Client: The target is an acyl carrier protein from an unclassified Micromonospora: MRMTITEEVQQQIAAVCEVGLEEIDLAARLSDLPHMDSLRFVELVAWARDRWQIDLRWNTLLDVQTGHAFVDLIEAARGRDLPEQRPHPSPDLRPGL

The starting minibinder is: MSEEEEEKIKVLAEGIREQFERFDELLENPPGDPKYRRRFATLKKRFERMYFEMIEDIEDMTDEQLEKLFEMLFEAKKKFIKRIKKAAE

Modelled complex:
């Protein structure tokens, strides 16, 4: 049986936050989820990019407030993007430093 | 890109560069139990990916979004360092 994007995201949030699936309410604010913090959110984003090979832009991610909004971004990105690698910046991306 | 936007990007990149140099020092001489070395290398890679992805998106950000980004980077860095130090004890 194949899981929906919503179900996968809920499971991953639970895994990243180290809580049971039943404690994750996708309608709640991400910041109110148990143990959620900025590092865990970064890990969640990295997972989603790898799972679906999509380009999630940080200027849109900064305004995501709920798990449902995060799912909506994933679905929108899958509708626009081909499964292609994002260009990798050089490790020397510190001009003038 | 305006001169003001270039200066903001330069300040952000300089601050991030300094943090990556500190992470590299910690990973070159990992404290504590060596079984955690691979986990910390993985966490560093995720933090570096976040940094490079954010750099690519900066040119489309408002000043408010840049402030949110800096605050998030600061908090994520503090949590990452805290995880490394806890594993060393």
């Amino acid at each position: 049986m194949r899981m929906t994007i919503t179900e996968e995201v809920q499971q991953q949030i639970a895994a990243v936050c180290e809580v049971g699936l039943e404690e994750i309410d996708l309608a709640a604010r991400l910041s109110d989820l148990p143990h959620m913090d900025s590092l865990r959110f970064v890990e969640l984003v990295a997972w989603a990019r790898d799972r679906w090979q999509i380009d999630l832009r940080w200027n849109t991610l900064l305004d995501v407030q709920t798990g449902h909004a995060f799912v909506d971004l994933i679905e929108a990105a899958r509708g626009r993007d081909l499964p292609e690698q994002r260009p990798h910046p050089s490790p020397d991306l510190r001009p003038g430093l | 890109m305006s001169e003001e936007e270039e200066e903001k990007i330069k300040v952000l990149a300089e601050g991030i560069r300094e943090q990556f140099e500190r992470f590299d020092e910690l990973l070159e001489n990992p404290p504590g139990d060596p079984k955690y070395r691979r986990r910390f290398a993985t966490l560093k890679k995720r933090f570096e990916r976040m940094y490079f992805e954010m750099i690519e998106d900066i040119e489309d950000m408002t000043d408010e979004q840049l402030e949110k980004l800096f605050e998030m980077l600061f908090e994520a860095k503090k949590k990452f360092i805290k995880r490394i130090k806890k594993a060393a004890e």

Where do they meet?

Consultant: Every structure and binding verdict here comes from computation, not experiment. Binder helices 2 and 3 cover a mostly helical target patch, where hydrophobic Leu39, Val42, Trp58 and Leu62 are bordered by Ser38 and charged Glu43, Arg49, Arg57 and Asp63.

Client: Take binder substitutions Arg46 to Ile in helix 2 and Glu75 to Asp in helix 3. Arg46 forms a salt bridge with target Glu43, and Glu75 touches target Ser38.

Consultant: The pair is predicted to boost binding and becomes the current lead. Ile46 rests against target Glu43 and Ala46, while Asp75 hydrogen-bonds to target Ser38. Nonpolar packing and a shorter, better-placed acid may both help.

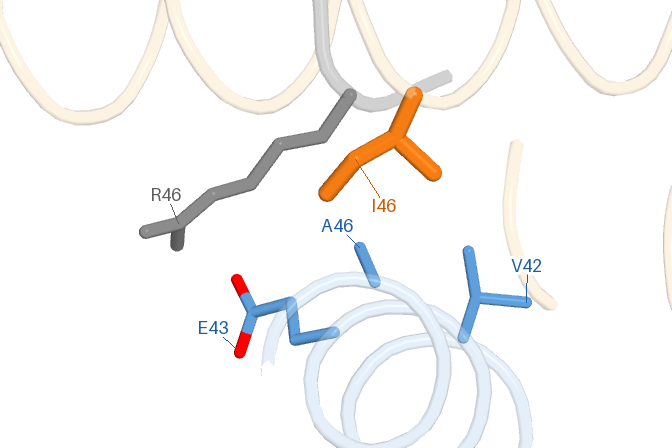
Arg46 to Ile, with the old side chain gray, the new one orange, and target Val42, Glu43 and Ala46 blue. Throughout, dashed lines are the polar contacts of just the one model drawn; some don't hold up in repeat predictions, and the text doesn't count them.

Client: What about Arg39 to Thr in helix 2 and Leu69 to Gln in helix 3? They contact target Glu18 and Leu62, respectively.

Consultant: That is predicted to diminish binding, so the lead stays. The binder shifts, Thr39 has no stable contact, and Gln69 meets target Trp58 and Leu62. The lost salt bridge or an amide on hydrophobic surface could be responsible.

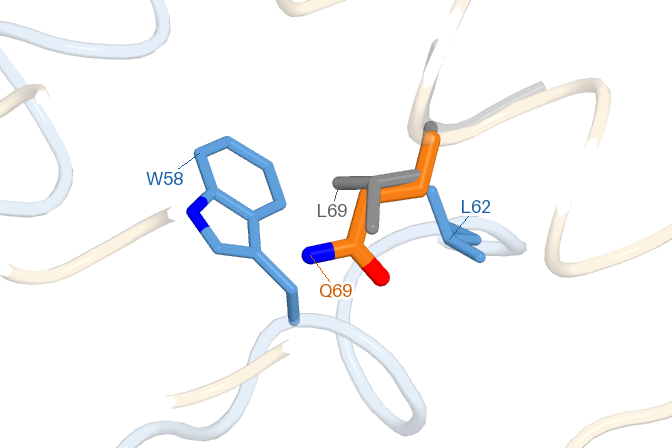
Leu69 to Gln beside target Trp58 and Leu62.

Client: Along helix 2, consider Phe47 to Leu, Glu53 to Asp and Asp57 to Glu. Phe47 touches target Leu39, Glu53 engages target Arg49 and Trp58, and Asp57 grazes target Arg57.

Consultant: These are predicted to boost binding greatly, giving a new lead. Leu47 and Asp53 keep those partners, with Asp53 adding packing against target Trp58. Glu57 forms a salt bridge with target Arg57 and hydrogen-bonds to the target's Trp58 backbone. Its extra reach plausibly helps, though its contribution isn't isolated.

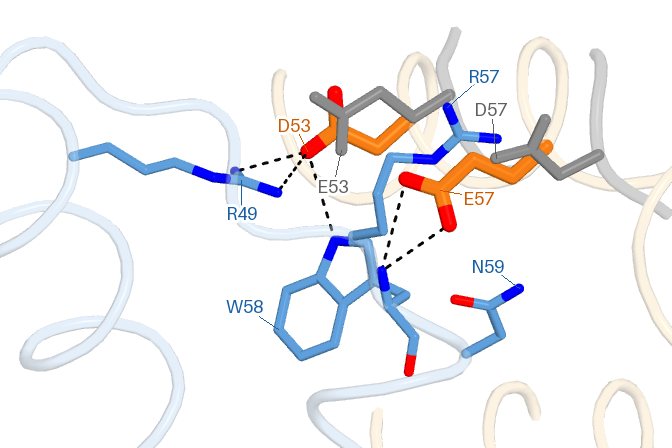
Asp57 to Glu and Glu53 to Asp near target Arg49, Arg57 and Trp58.

Client: And Met72 to Phe with Asp75 to Gln, in helix 3? Met72 lies against target Phe41 and Trp58, and Asp75 bonds to target Ser38.

Consultant: They are predicted to diminish binding sharply and are dropped. Phe72 touches more of the target, adding Ser38, Val42 and Leu62, but Gln75 loses its hydrogen bond and binder Asp53 leaves target Trp58. The rigid ring may disturb the surrounding fit.

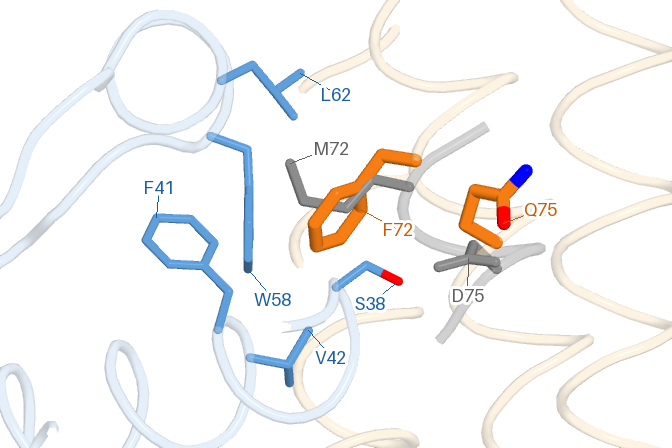
Met72 to Phe and Asp75 to Gln near target Ser38, Phe41 and Trp58.

Client: How about Glu57 to Tyr and Ala76 to Ser? Glu57 holds target Arg57 and Trp58, while Ala76, in helix 3, sits against target Ser38 and Leu39.

Consultant: This variant is predicted to diminish binding greatly, leaving the lead unchanged. No reliable bound arrangement emerges, so I can only suspect the ring's bulk or a hydroxyl beside the target leucine.

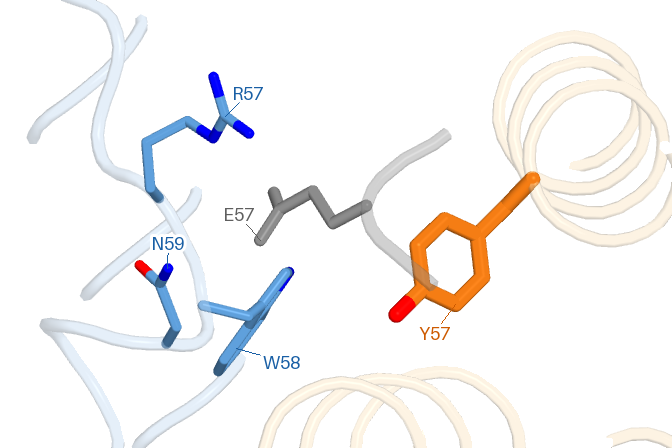
Glu57 to Tyr, overlaid on the lead's pose, near target Arg57 and Trp58.

Client: Suppose Arg39 to His comes with Met50 to His in helix 2. Arg39 now pairs with target Glu43, and Met50 covers target Val42 and Trp58.

Consultant: Binding is predicted to diminish steeply, and neither is kept. The binder's placement becomes uncertain. Histidine, polar and mostly uncharged, probably replaces neither arginine's charge nor methionine's flexible hydrophobic chain.

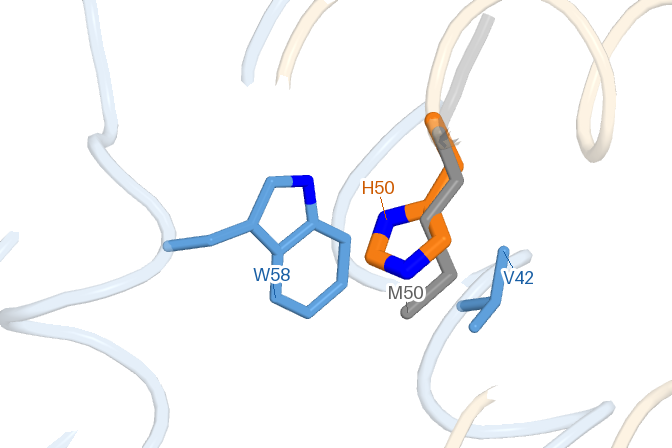
Met50 to His beside target Val42 and Trp58.

Client: What of Leu47 to Ile and Asp53 to Gln? Leu47 touches target Leu39, and Asp53 engages target Arg49 and Trp58.

Consultant: The lead stands, as these are predicted to diminish binding substantially. Ile47 loses steady contact. Gln53 hydrogen-bonds to target Arg49 and Trp58 but cannot form the salt bridge. Either the altered branching or the missing charge could matter.

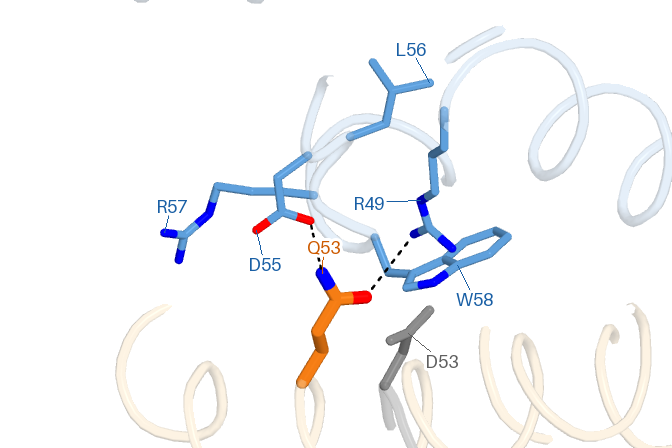
Asp53 to Gln near target Arg49 and Trp58.

Client: Consider Asp53 to Tyr, Lys68 to Arg and Asp75 to Ala. The aspartates contact target Arg49, Trp58 and Ser38, and Lys68, in helix 3, touches target Leu62.

Consultant: Together they are predicted to diminish binding severely and are set aside. There is no trustworthy pose to read, but removing both acids presumably sacrifices polar contacts on both helices.

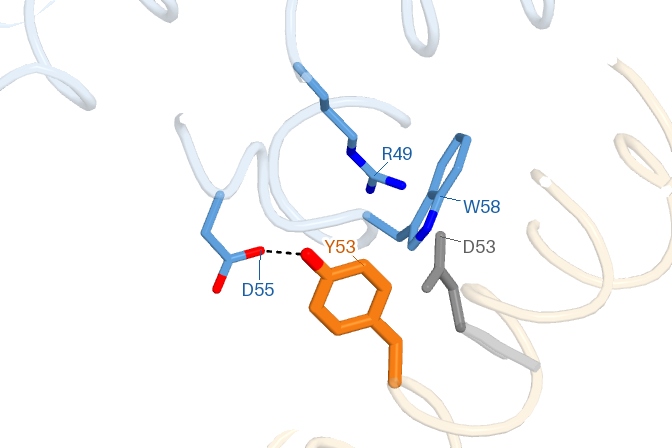
Asp53 to Tyr near target Arg49, Asp55 and Trp58.

Client: And Met50 to Leu, Met61 to Asn and Lys79 to His? Met50 touches target Val42 and Trp58, loop residue Met61 touches target Trp58 and Asn59, and Lys79, in helix 3, meets target Asp37 and Leu39.

Consultant: This set is predicted to diminish binding, so it isn't adopted. Leu50 and His79 retain their partners, whereas Asn61 only brushes target Asn59. Less cover over the target tryptophan is one possible cause.

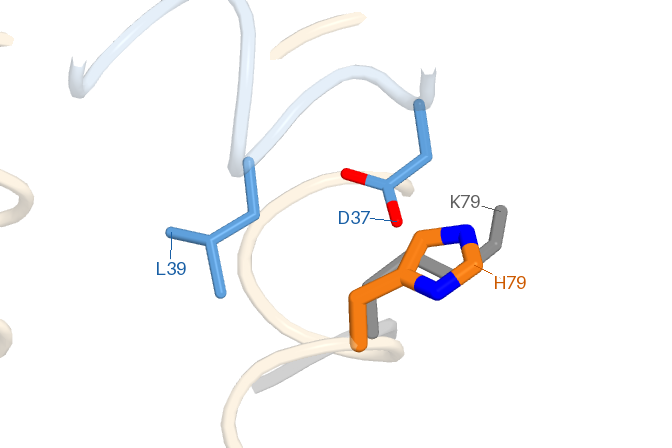
Lys79 to His beside target Asp37 and Leu39.

Client: What happens with Leu43 to Lys and Met72 to Leu? Leu43, in helix 2, contacts target Leu39 and Glu43, and Met72 contacts target Phe41 and Trp58.

Consultant: They are predicted to diminish binding greatly, and the lead holds. Lys43 gains a salt bridge to target Glu43 but leaves target Leu39, while Leu72 no longer reaches target Trp58. The new charge pair apparently cannot offset the lost packing.

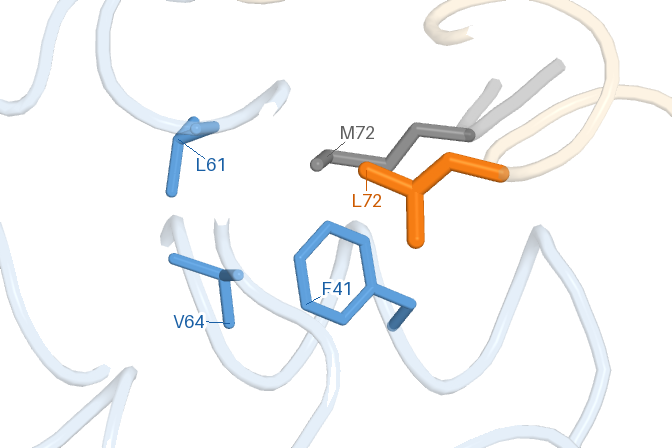
Met72 to Leu, with the old binder overlaid on the new pose, near target Phe41, Leu61 and Val64.

Client: In helix 3, take Leu69 to Met, Phe70 to Val and Phe80 to Leu. Leu69 touches target Trp58 and Leu62, Phe70 has no stable target partner, and Phe80 skims target Leu39.

Consultant: This variant is predicted to boost binding and becomes the current lead. All three positions keep essentially the same contacts, which leaves the gain unexplained. Flexible Met69 might simply fit more comfortably.

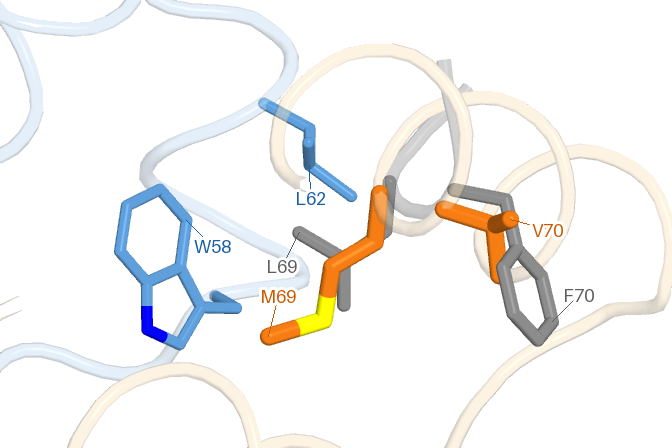
Leu69 to Met and Phe70 to Val with target Trp58 and Leu62.

Client: How do Leu43 to Phe and Ala76 to Glu fare? Leu43 now touches only target Glu43, and Ala76 faces target Ser38 and Leu39.

Consultant: They are predicted to diminish binding sharply and are discarded. The complex has no dependable geometry. A long, charged glutamate may not fit where alanine sits, although Phe43 could contribute.

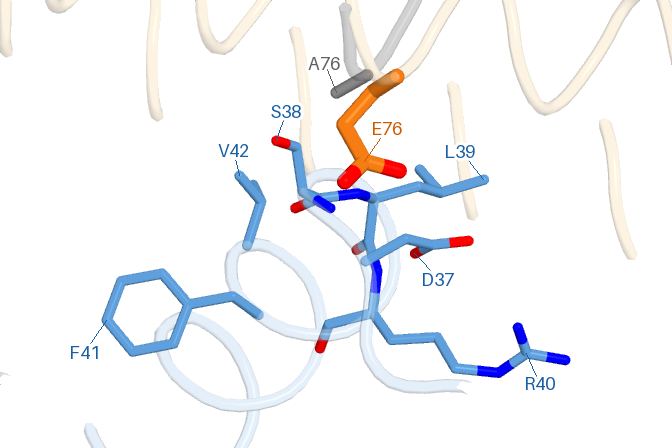
Ala76 to Glu, overlaid on the lead's pose, near target Asp37, Ser38 and Leu39.

Client: What about Asp53 to Ser, Met69 to Arg and Leu80 to Asn? Asp53 pairs with target Arg49, Met69 covers target Trp58 and Leu62, and Leu80 grazes target Leu39.

Consultant: Binding is predicted to diminish greatly, so the lead remains. The binder finds no convincing placement, perhaps because it loses a salt bridge while putting charge against hydrophobic surface.

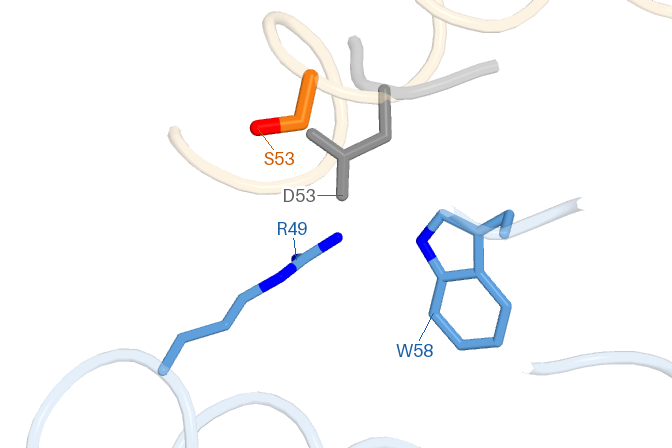
Asp53 to Ser, overlaid on the lead's pose, beside target Arg49 and Trp58.

Client: And Lys68 to Met, Ala76 to Pro and Leu80 to Val? Lys68 now bonds to the target's Leu62 backbone and Asp63, while the others sit by target Leu39.

Consultant: These are predicted to diminish binding severely, and none carries forward. The pose is unresolved. Proline may distort helix 3, and methionine cannot reproduce lysine's polar bonds.

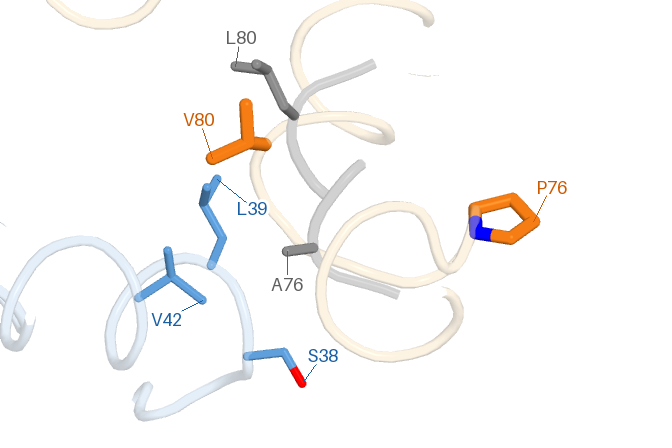
Ala76 to Pro and Leu80 to Val, overlaid on the lead's pose, near target Ser38, Leu39 and Val42.

Client: Consider Leu43 to Tyr, Glu57 to Gln and Asp75 to Lys. Their target partners include Glu43, Arg57 and Ser38, respectively.

Consultant: Predicted binding is about unchanged, and the lead is retained. Tyr43 hydrogen-bonds to target Glu43, Gln57 keeps the bond to the target's Trp58 backbone, and Lys75 hardly reaches target Ser38. Salt bridges from binder positions 39 and 57 disappear. Either the lost contacts are dispensable or tyrosine compensates.

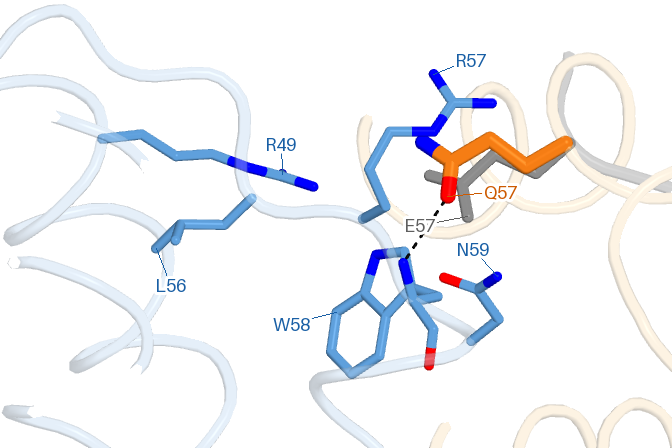
Glu57 to Gln near target Arg57, Trp58 and Asn59.

Client: What of Arg39 to Met and Met50 to Arg? Arg39 pairs with target Glu43, and Met50 lies against target Val42 and Trp58.

Consultant: The pair is predicted to diminish binding greatly and is dropped. No credible pose results. As with histidine, a polar side chain at position 50 probably suits that hydrophobic patch poorly, but both variants also remove Arg39.

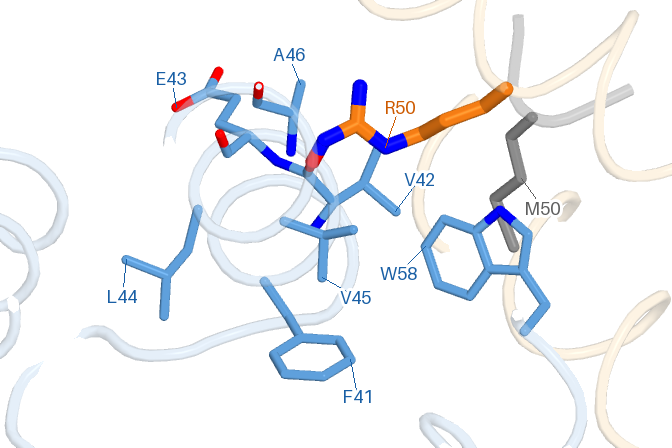
Met50 to Arg near target Val42, Ala46 and Trp58.

Client: Which design comes out best overall?

Consultant: The current lead, carrying Ile46, Leu47, Asp53, Glu57, Met69, Val70, Asp75 and Leu80, is predicted to bind far better than the start: MSEEEEEKIKVLAEGIREQFERFDELLENPPGDPKYRRRFATLKKILERMYFDMIEEIEDMTDEQLEKMVEMLFDAKKKLIKRIKKAAE

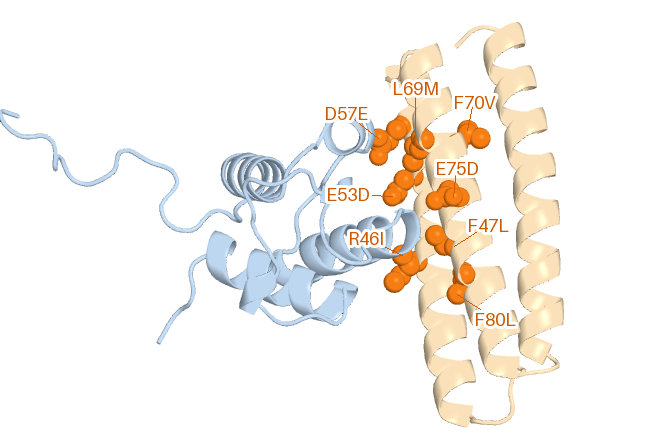
The final complex, with the target pale blue, the binder pale orange and side chains that differ from the start as orange spheres.

Client: So what does this target want from a binder?

Consultant: The predictions favor a flexible hydrophobic center: binder Met50, Met69 and Met72 around target Trp58, Ile46 against target Val42 and Ala46, and Leu47 and a small Ala76 against target Leu39.

Around it, they favor polar side chains of suitable length: Asp53 for target Arg49, Glu57 for the target's Arg57 and Trp58 backbone, Lys68 for target Asp63, and Asp75 for target Ser38. The acids at 57 and 75 appear replaceable in at least one combination.

They disfavor polar residues at binder positions 50 and 69, losing the acid at 53, Phe or Leu at 72, and Ser, Glu or Pro at 76. Because substitutions come in groups, each preference is an inference, but the pattern favors preserving the hydrophobic fit before adding bulk or charge.